Interviewer: A tryptophan sits among tyrosines and arginines on the surface of our target, a DUF1653 domain-containing protein. The binder is a helical minibinder of 92 residues.

Target: MIKPGKYVHFKGKEYEVIGIAKHSETLEEMVVYRQLYGAQEYWVRPVSMWDEEVNRDGYCGPRFRKIEE

Starting binder: GLSVEEKLGPYFKKVREKFRKLAKRGPDSQAAVRELFRFLLKINKELNKKFSDEDIIEFFEILEKEAKKYSPKMGRIVKILEGFVKPRAAED

Predicted starting complex, target first:
Amino acid sequence: MIKPGKYVHFKGKEYEVIGIAKHSETLEEMVVYRQLYGAQEYWVRPVSMWDEEVNRDGYCGPRFRKIEE
Amino acid sequence: GLSVEEKLGPYFKKVREKFRKLAKRGPDSQAAVRELFRFLLKINKELNKKFSDEDIIEFFEILEKEAKKYSPKMGRIVKILEGFVKPRAAED
Repeated sequence: MIKPGKYVHFKGKEYEVIGIAKHSETLEEMVVYRQLYGAQEYWVRPVSMWDEEVNRDGYCGPRFRKIEE
Repeated sequence: GLSVEEKLGPYFKKVREKFRKLAKRGPDSQAAVRELFRFLLKINKELNKKFSDEDIIEFFEILEKEAKKYSPKMGRIVKILEGFVKPRAAED
């Protein structure tokens, strides 16, 4: 289960997970998250694309990592 | 180098078979929509382990065009997944 709180993207930007919503067209659960930088916009993505592993430019690991306080 | 169709050949085959099955059974029902999107999420998860963002984006762009030929809704569902795959300013 994806817990609310602060996460870091593998490229270094930080986000806050607010909670889970349902996508009206696909019916899939979406992570609702907010930028902790810039315009601080709210975004969504499928739950499976929050927990996913990526292999990009020498980085191999989770797309988002939870930052523990 | 290899084209996306050459690099991702087995994945194209899998998705094309899924399109044909859904089109035959009726692609526009809520159940078919959910089944298709979940299938595409699974494919994307596998692709992320092996392929670049650019290849994955092109893969879904090609398949969106093919899905539209079966039904507008199938095309729409692939386009929704493609939108999540593309880099966004918030993440790049």

How do they meet?

Designer: Mainly through the binder's second and fourth helices. The structures, and every verdict on whether binding rises, falls or holds, are computed rather than measured. Each trial mutates the parent, meaning the best binder so far.

Interviewer: The first trial is D53Y+E61A. Binder D53 forms a salt bridge with target R56, while binder E61 has no steady contact. What does the pair do to affinity?

Designer: Raises it, by prediction, so this becomes the parent. Y53 lies against target R56 and hydrogen-bonds to R56 and R63, while binder N48 loses its bonds to target E52 and R63. An aromatic ring may suit arginine's flat end, but neither mutation is tested alone.

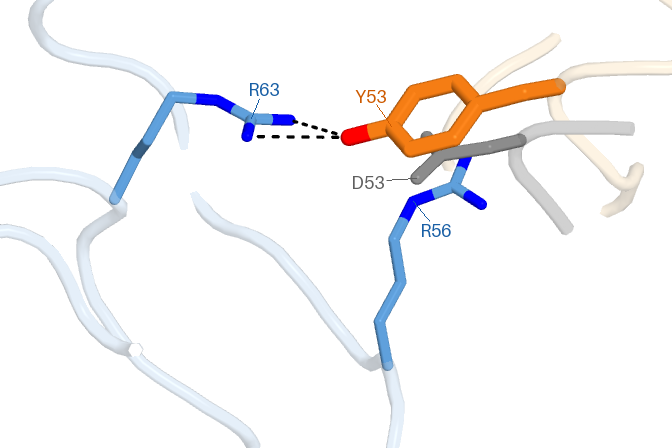
D53Y with target R56 and R63, showing the old side chain in gray, the new in orange and target residues in blue. Here and below, any dashes link polar atoms that lie close in one sampled model; the discussion ignores those that don't recur across predictions.

Interviewer: Binder R88 rests on target W43, near the positive charge of target R45. Tell me whether R88Q affects binding.

Designer: It seems to: predicted binding improves, and Q88 is kept. It hydrogen-bonds to target R45 and R63 and packs against M49 and R63. A neutral amide probably replaces repulsion with hydrogen bonding. Binder P87 also gains contact with target W43, and binder D92 a backbone hydrogen bond with target K11.

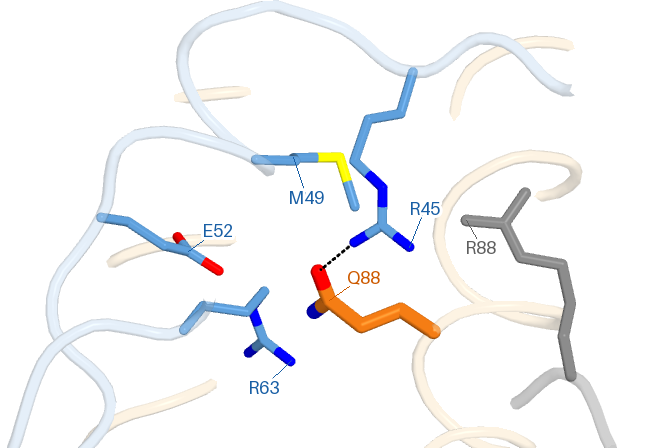
R88Q with target R45, M49, E52 and R63, the old binder laid onto the new pose.

Interviewer: Binder F51 makes a backbone hydrogen bond with target R56, and binder I80 sits against target H23, E25 and T26. What happens in the F51E+I80Y variant?

Designer: Predicted binding drops sharply, so the parent stays. No reliable bound arrangement emerges, leaving no contacts to interpret. Losing phenylalanine might unsettle the binder's loop, or tyrosine might crowd the interface.

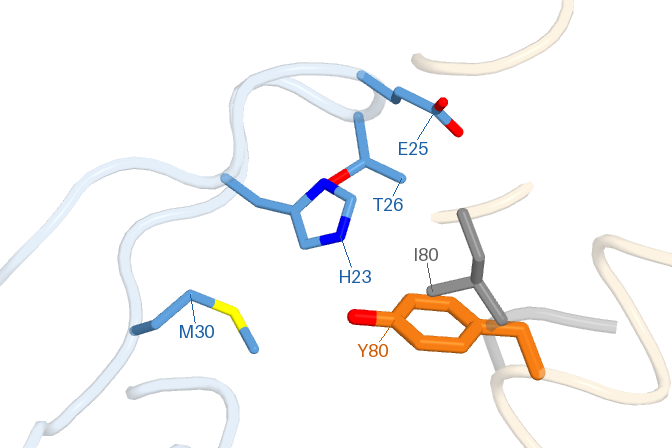
I80Y with target H23, E25, T26 and M30.

Interviewer: Binder P87 leans on target W43. Say whether P87Q hurts or helps.

Designer: It helps predicted binding and joins the parent. Q87 keeps the tryptophan contact and hydrogen-bonds to target Y33 and the V44 backbone. Binder E91 now also touches and bonds to Y33. Glutamine plausibly reaches polar groups that proline cannot, and it generally suits a helix better.

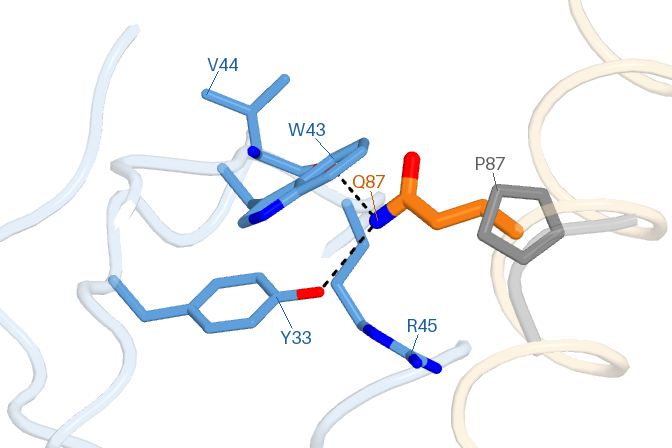
P87Q with target Y33, W43, V44 and R45.

Interviewer: Binder S52, in a loop, only grazes target R56. What does S52P do to affinity?

Designer: Leaves it about the same in the prediction, so serine stays. Proline makes equally little contact, and the loop appears to tolerate its stiffness.

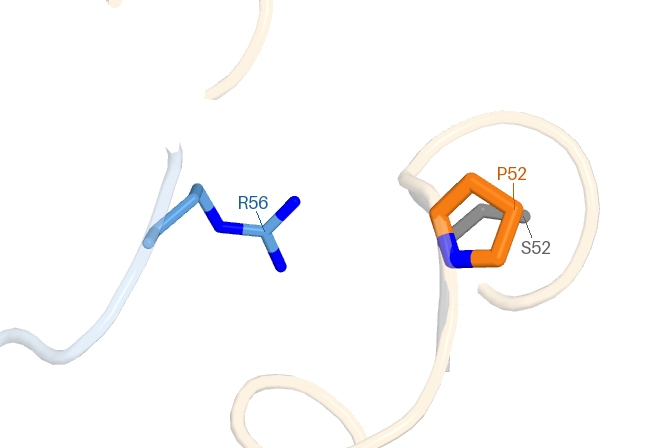
S52P with target R56.

Interviewer: Binder A61, on the third helix, has no lasting target contact. Does A61S affect binding?

Designer: It isn't predicted to, and alanine remains. Serine finds no partner on the target either.

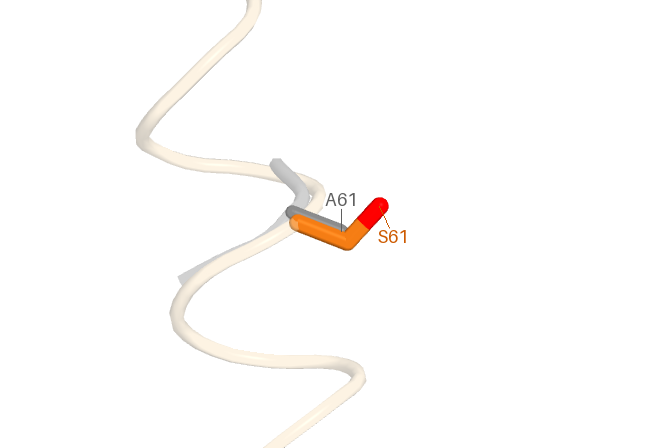
A61S, with no target residue close enough to draw.

Interviewer: Binder N48 has both a side-chain and a backbone hydrogen bond with target R56. What happens with N48A?

Designer: Binding is expected to stay put, and the parent is unchanged. Alanine keeps only the backbone bond, suggesting that the side-chain bond adds little.

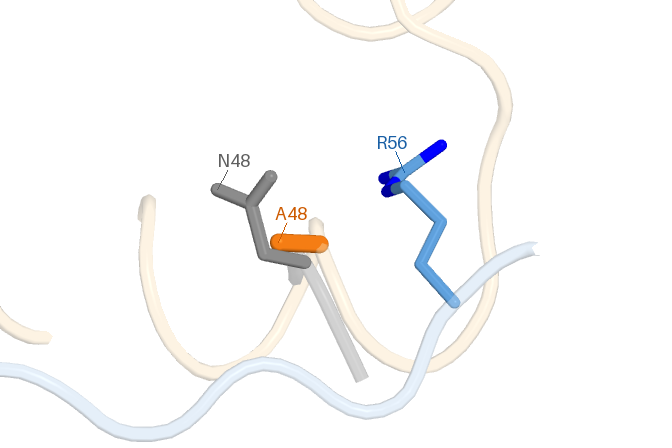
N48A with target R56.

Interviewer: Binder E91 touches and hydrogen-bonds to target Y33, and forms a salt bridge with target R45. Does E91W hurt or help?

Designer: It hurts predicted binding and is dropped. W91 spreads over target H9, Y15, Y33 and W43 and bonds to Y15, but loses the salt bridge. Those contacts alone don't explain the decline; perhaps so large a ring fits awkwardly.

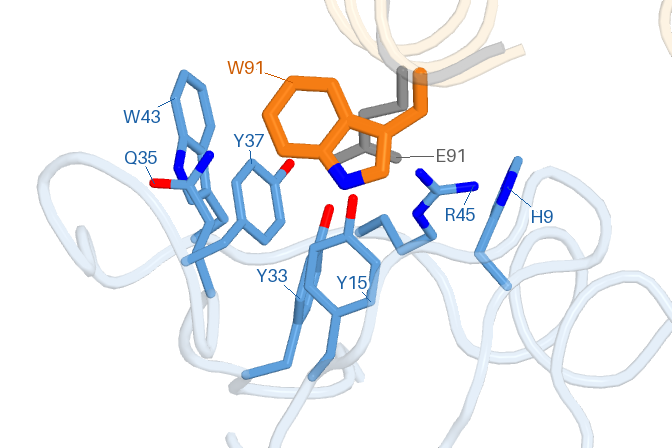
E91W with target H9, Y15, Y33, Q35, Y37, W43 and R45.

Interviewer: Binder V85 just brushes target M49. What does V85W do to affinity?

Designer: Reduces it, as modelled, so valine stays. Tryptophan only skims target M49 and R56, apparently adding bulk without useful packing.

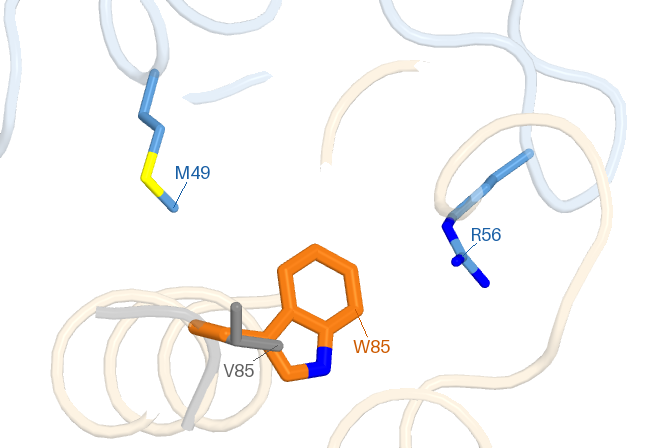
V85W with target M49 and R56.

Interviewer: Back to binder S52, on the fringe of target R56. Tell me whether S52E affects binding.

Designer: It doesn't appear to in the prediction, and the parent stands. Despite its opposite charge, glutamate hardly engages the arginine and forms no salt bridge.

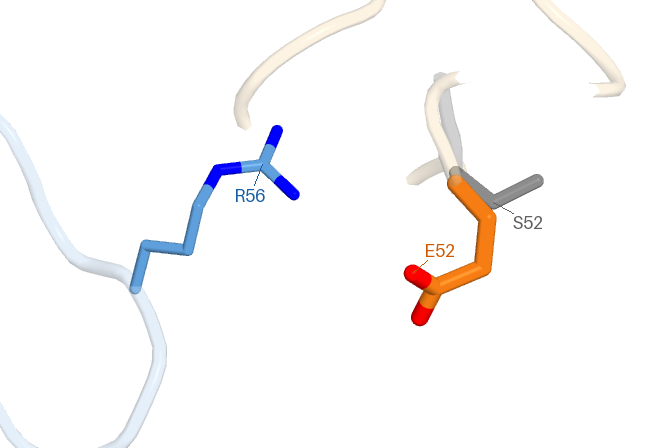
S52E with target R56.

Interviewer: E91A removes the binder side chain that meets target Y33 and R45. What happens to binding?

Designer: It is predicted to hold about level, so E91 stays. Alanine has only glancing contact with target H9, K11 and R45. The glutamate's bonds thus look dispensable, which points toward tryptophan itself as the earlier problem.

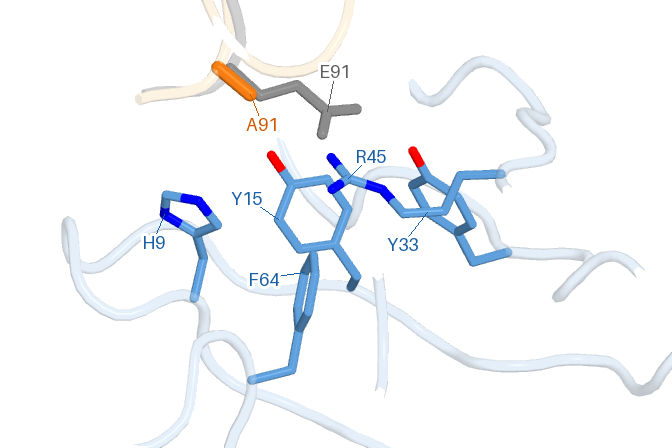
E91A with target H9, Y15, Y33, R45 and F64.

Interviewer: Take binder N48 again, hydrogen-bonded to target R56. Say whether N48E hurts or helps.

Designer: Neither, by prediction, and it isn't kept. E48 retains the backbone bond, lies against R56 and forms a salt bridge with target R63, while binder K45 pairs with target E52. But E48 also sits near that negative E52, which may cancel the gains.

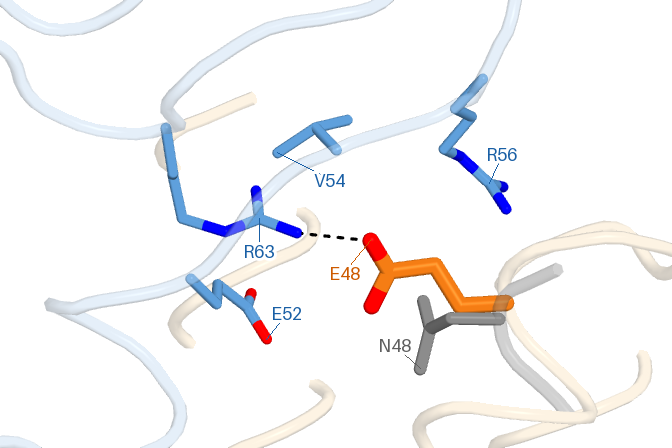
N48E with target E52, V54, R56 and R63.

Interviewer: E91F replaces the binder glutamate bonded to target Y33 and R45. What does that do to affinity?

Designer: Leaves computed affinity about where it was, so the parent continues. F91 nestles against target Y15, Y33 and W43, while binder Q88 loses its bond to target R45. This ring seems easier to accommodate than tryptophan's, though it brings no net benefit.

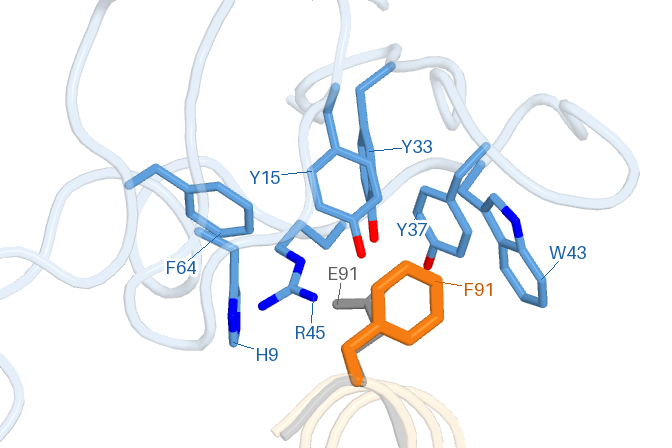
E91F with target H9, Y15, Y33, Y37, W43, R45 and F64.

Interviewer: Binder Q88 bonds to target R45 and R63 and touches M49. Does Q88Y affect binding?

Designer: It seems to: predicted binding weakens, so glutamine stays. Tyrosine contacts all three and bonds to target E52, but the hydrogen bonds to the arginines disappear, probably a poor exchange. Binder E91 also stops packing against target Y33.

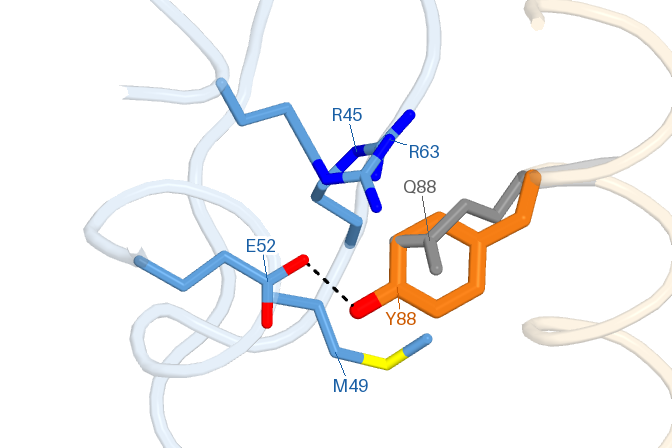
Q88Y with target R45, M49, E52 and R63.

Interviewer: Binder N48 bonds to target R56, and binder F84 sits among target M30, V44, R45, P46 and M49. What happens with N48R+F84Y?

Designer: Binding is expected to go down, and neither is kept. Y84 has the same neighbours, but R48 puts positive charge beside R56. Binder F51 loses its backbone bond there and binder I80 loses target H23, although binder D92 gains a salt bridge with R56. Repulsion or an awkwardly buried hydroxyl could be responsible; the trial cannot separate them.

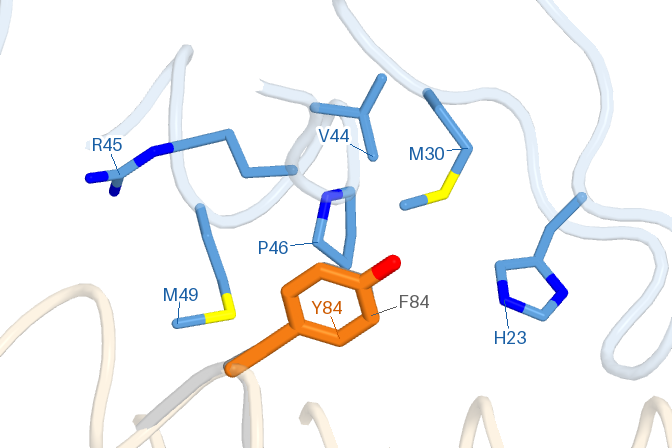
F84Y with target H23, M30, V44, R45, P46 and M49.

Interviewer: Binder N44 scarcely reaches target M49, and binder P72 has no regular target partner. Does N44I+P72K hurt or help?

Designer: It hurts predicted binding badly, and the parent stays. Neither new residue adds contact. Binder I77 loses target T26, and binder I80 loses target H23 and E25, while binder F37 gains target M30 and binder Y53 a bond to target R56. The fourth helix may shift, but neither mutation can be singled out.

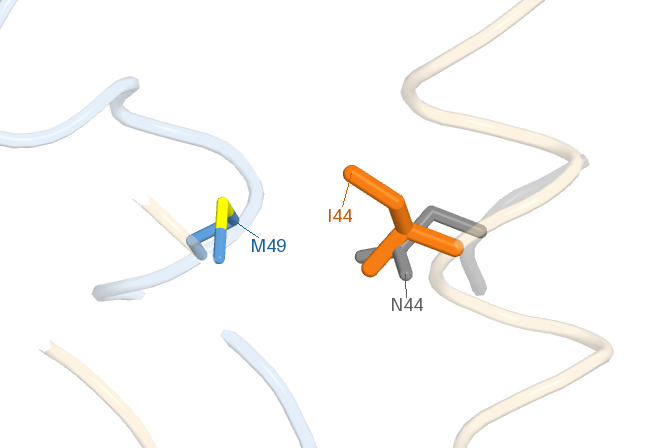
N44I with target M49.

Interviewer: Binder K21 makes no steady target contact, while binder N48 bonds to target R56. What does K21E+N48A do to affinity?

Designer: Leaves it much the same in the model, so neither is adopted. E21 stays out of the interface and A48 keeps the backbone bond, consistent with N48A alone.

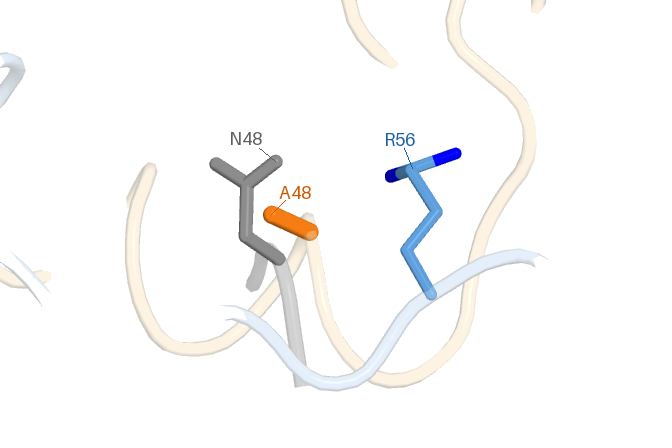
N48A with target R56.

Interviewer: Binder Q88 meets target R45, M49 and R63. Tell me whether Q88W affects binding.

Designer: It appears to: computed binding weakens, and Q88 remains. Tryptophan lies against target R45, P46 and M49 without glutamine's hydrogen bonds. Binder K45 gains target M49, but binder F84 loses target R45 and M49, and binder F51 its bond to target R56. The ring may intrude on the surface F84 uses.

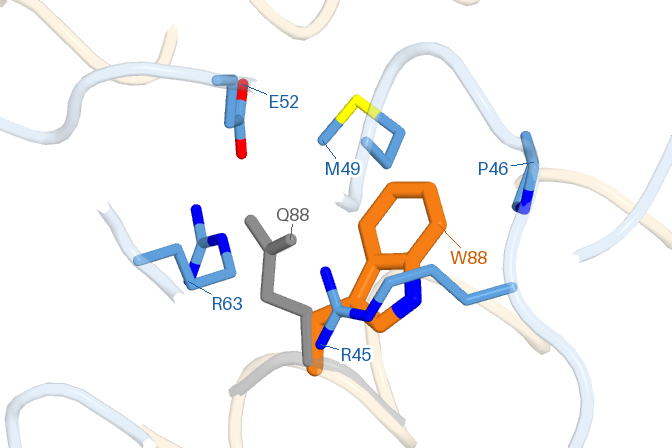
Q88W with target R45, P46, M49, E52 and R63.

Interviewer: Which design is best overall?

Designer: D53Y+E61A+P87Q+R88Q, which is predicted to bind far better than the start, with a confidently modelled interface.

Final binder: GLSVEEKLGPYFKKVREKFRKLAKRGPDSQAAVRELFRFLLKINKELNKKFSYEDIIEFFAILEKEAKKYSPKMGRIVKILEGFVKQQAAED

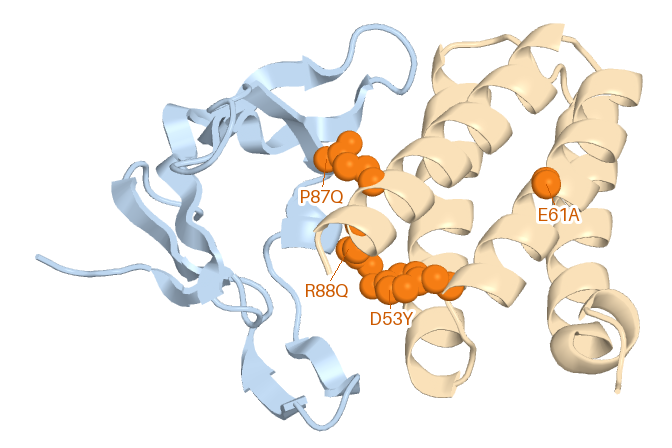
The final complex, with the target pale blue, the binder pale orange and side chains that differ from the start as orange spheres.

Interviewer: What does this target want from a binder?

Designer: The predictions favor a hydrophobic centre with polar partners around it. Binder F37, L41, I80 and F84 cover the target around T26, M30, P46 and M49, while binder R38 and R76 pair with target E28 and E25, though no trial isolates these residues. The clearest preference is glutamine at binder positions 87 and 88, the first bonding to target Y33 and V44, the second to target R45 and R63. Beside target R56, the favored design has backbone bonds from binder 48 and 51, plus Y53, whose gain is shared with E61A.

Binder positions 48, 52 and 91 tolerate several side chains, so extra contacts need not mean improvement. The predictions disfavor arginine or large aromatics at 88 and tryptophan at 85 or 91, as well as the pairs F51E+I80Y, N48R+F84Y and N44I+P72K.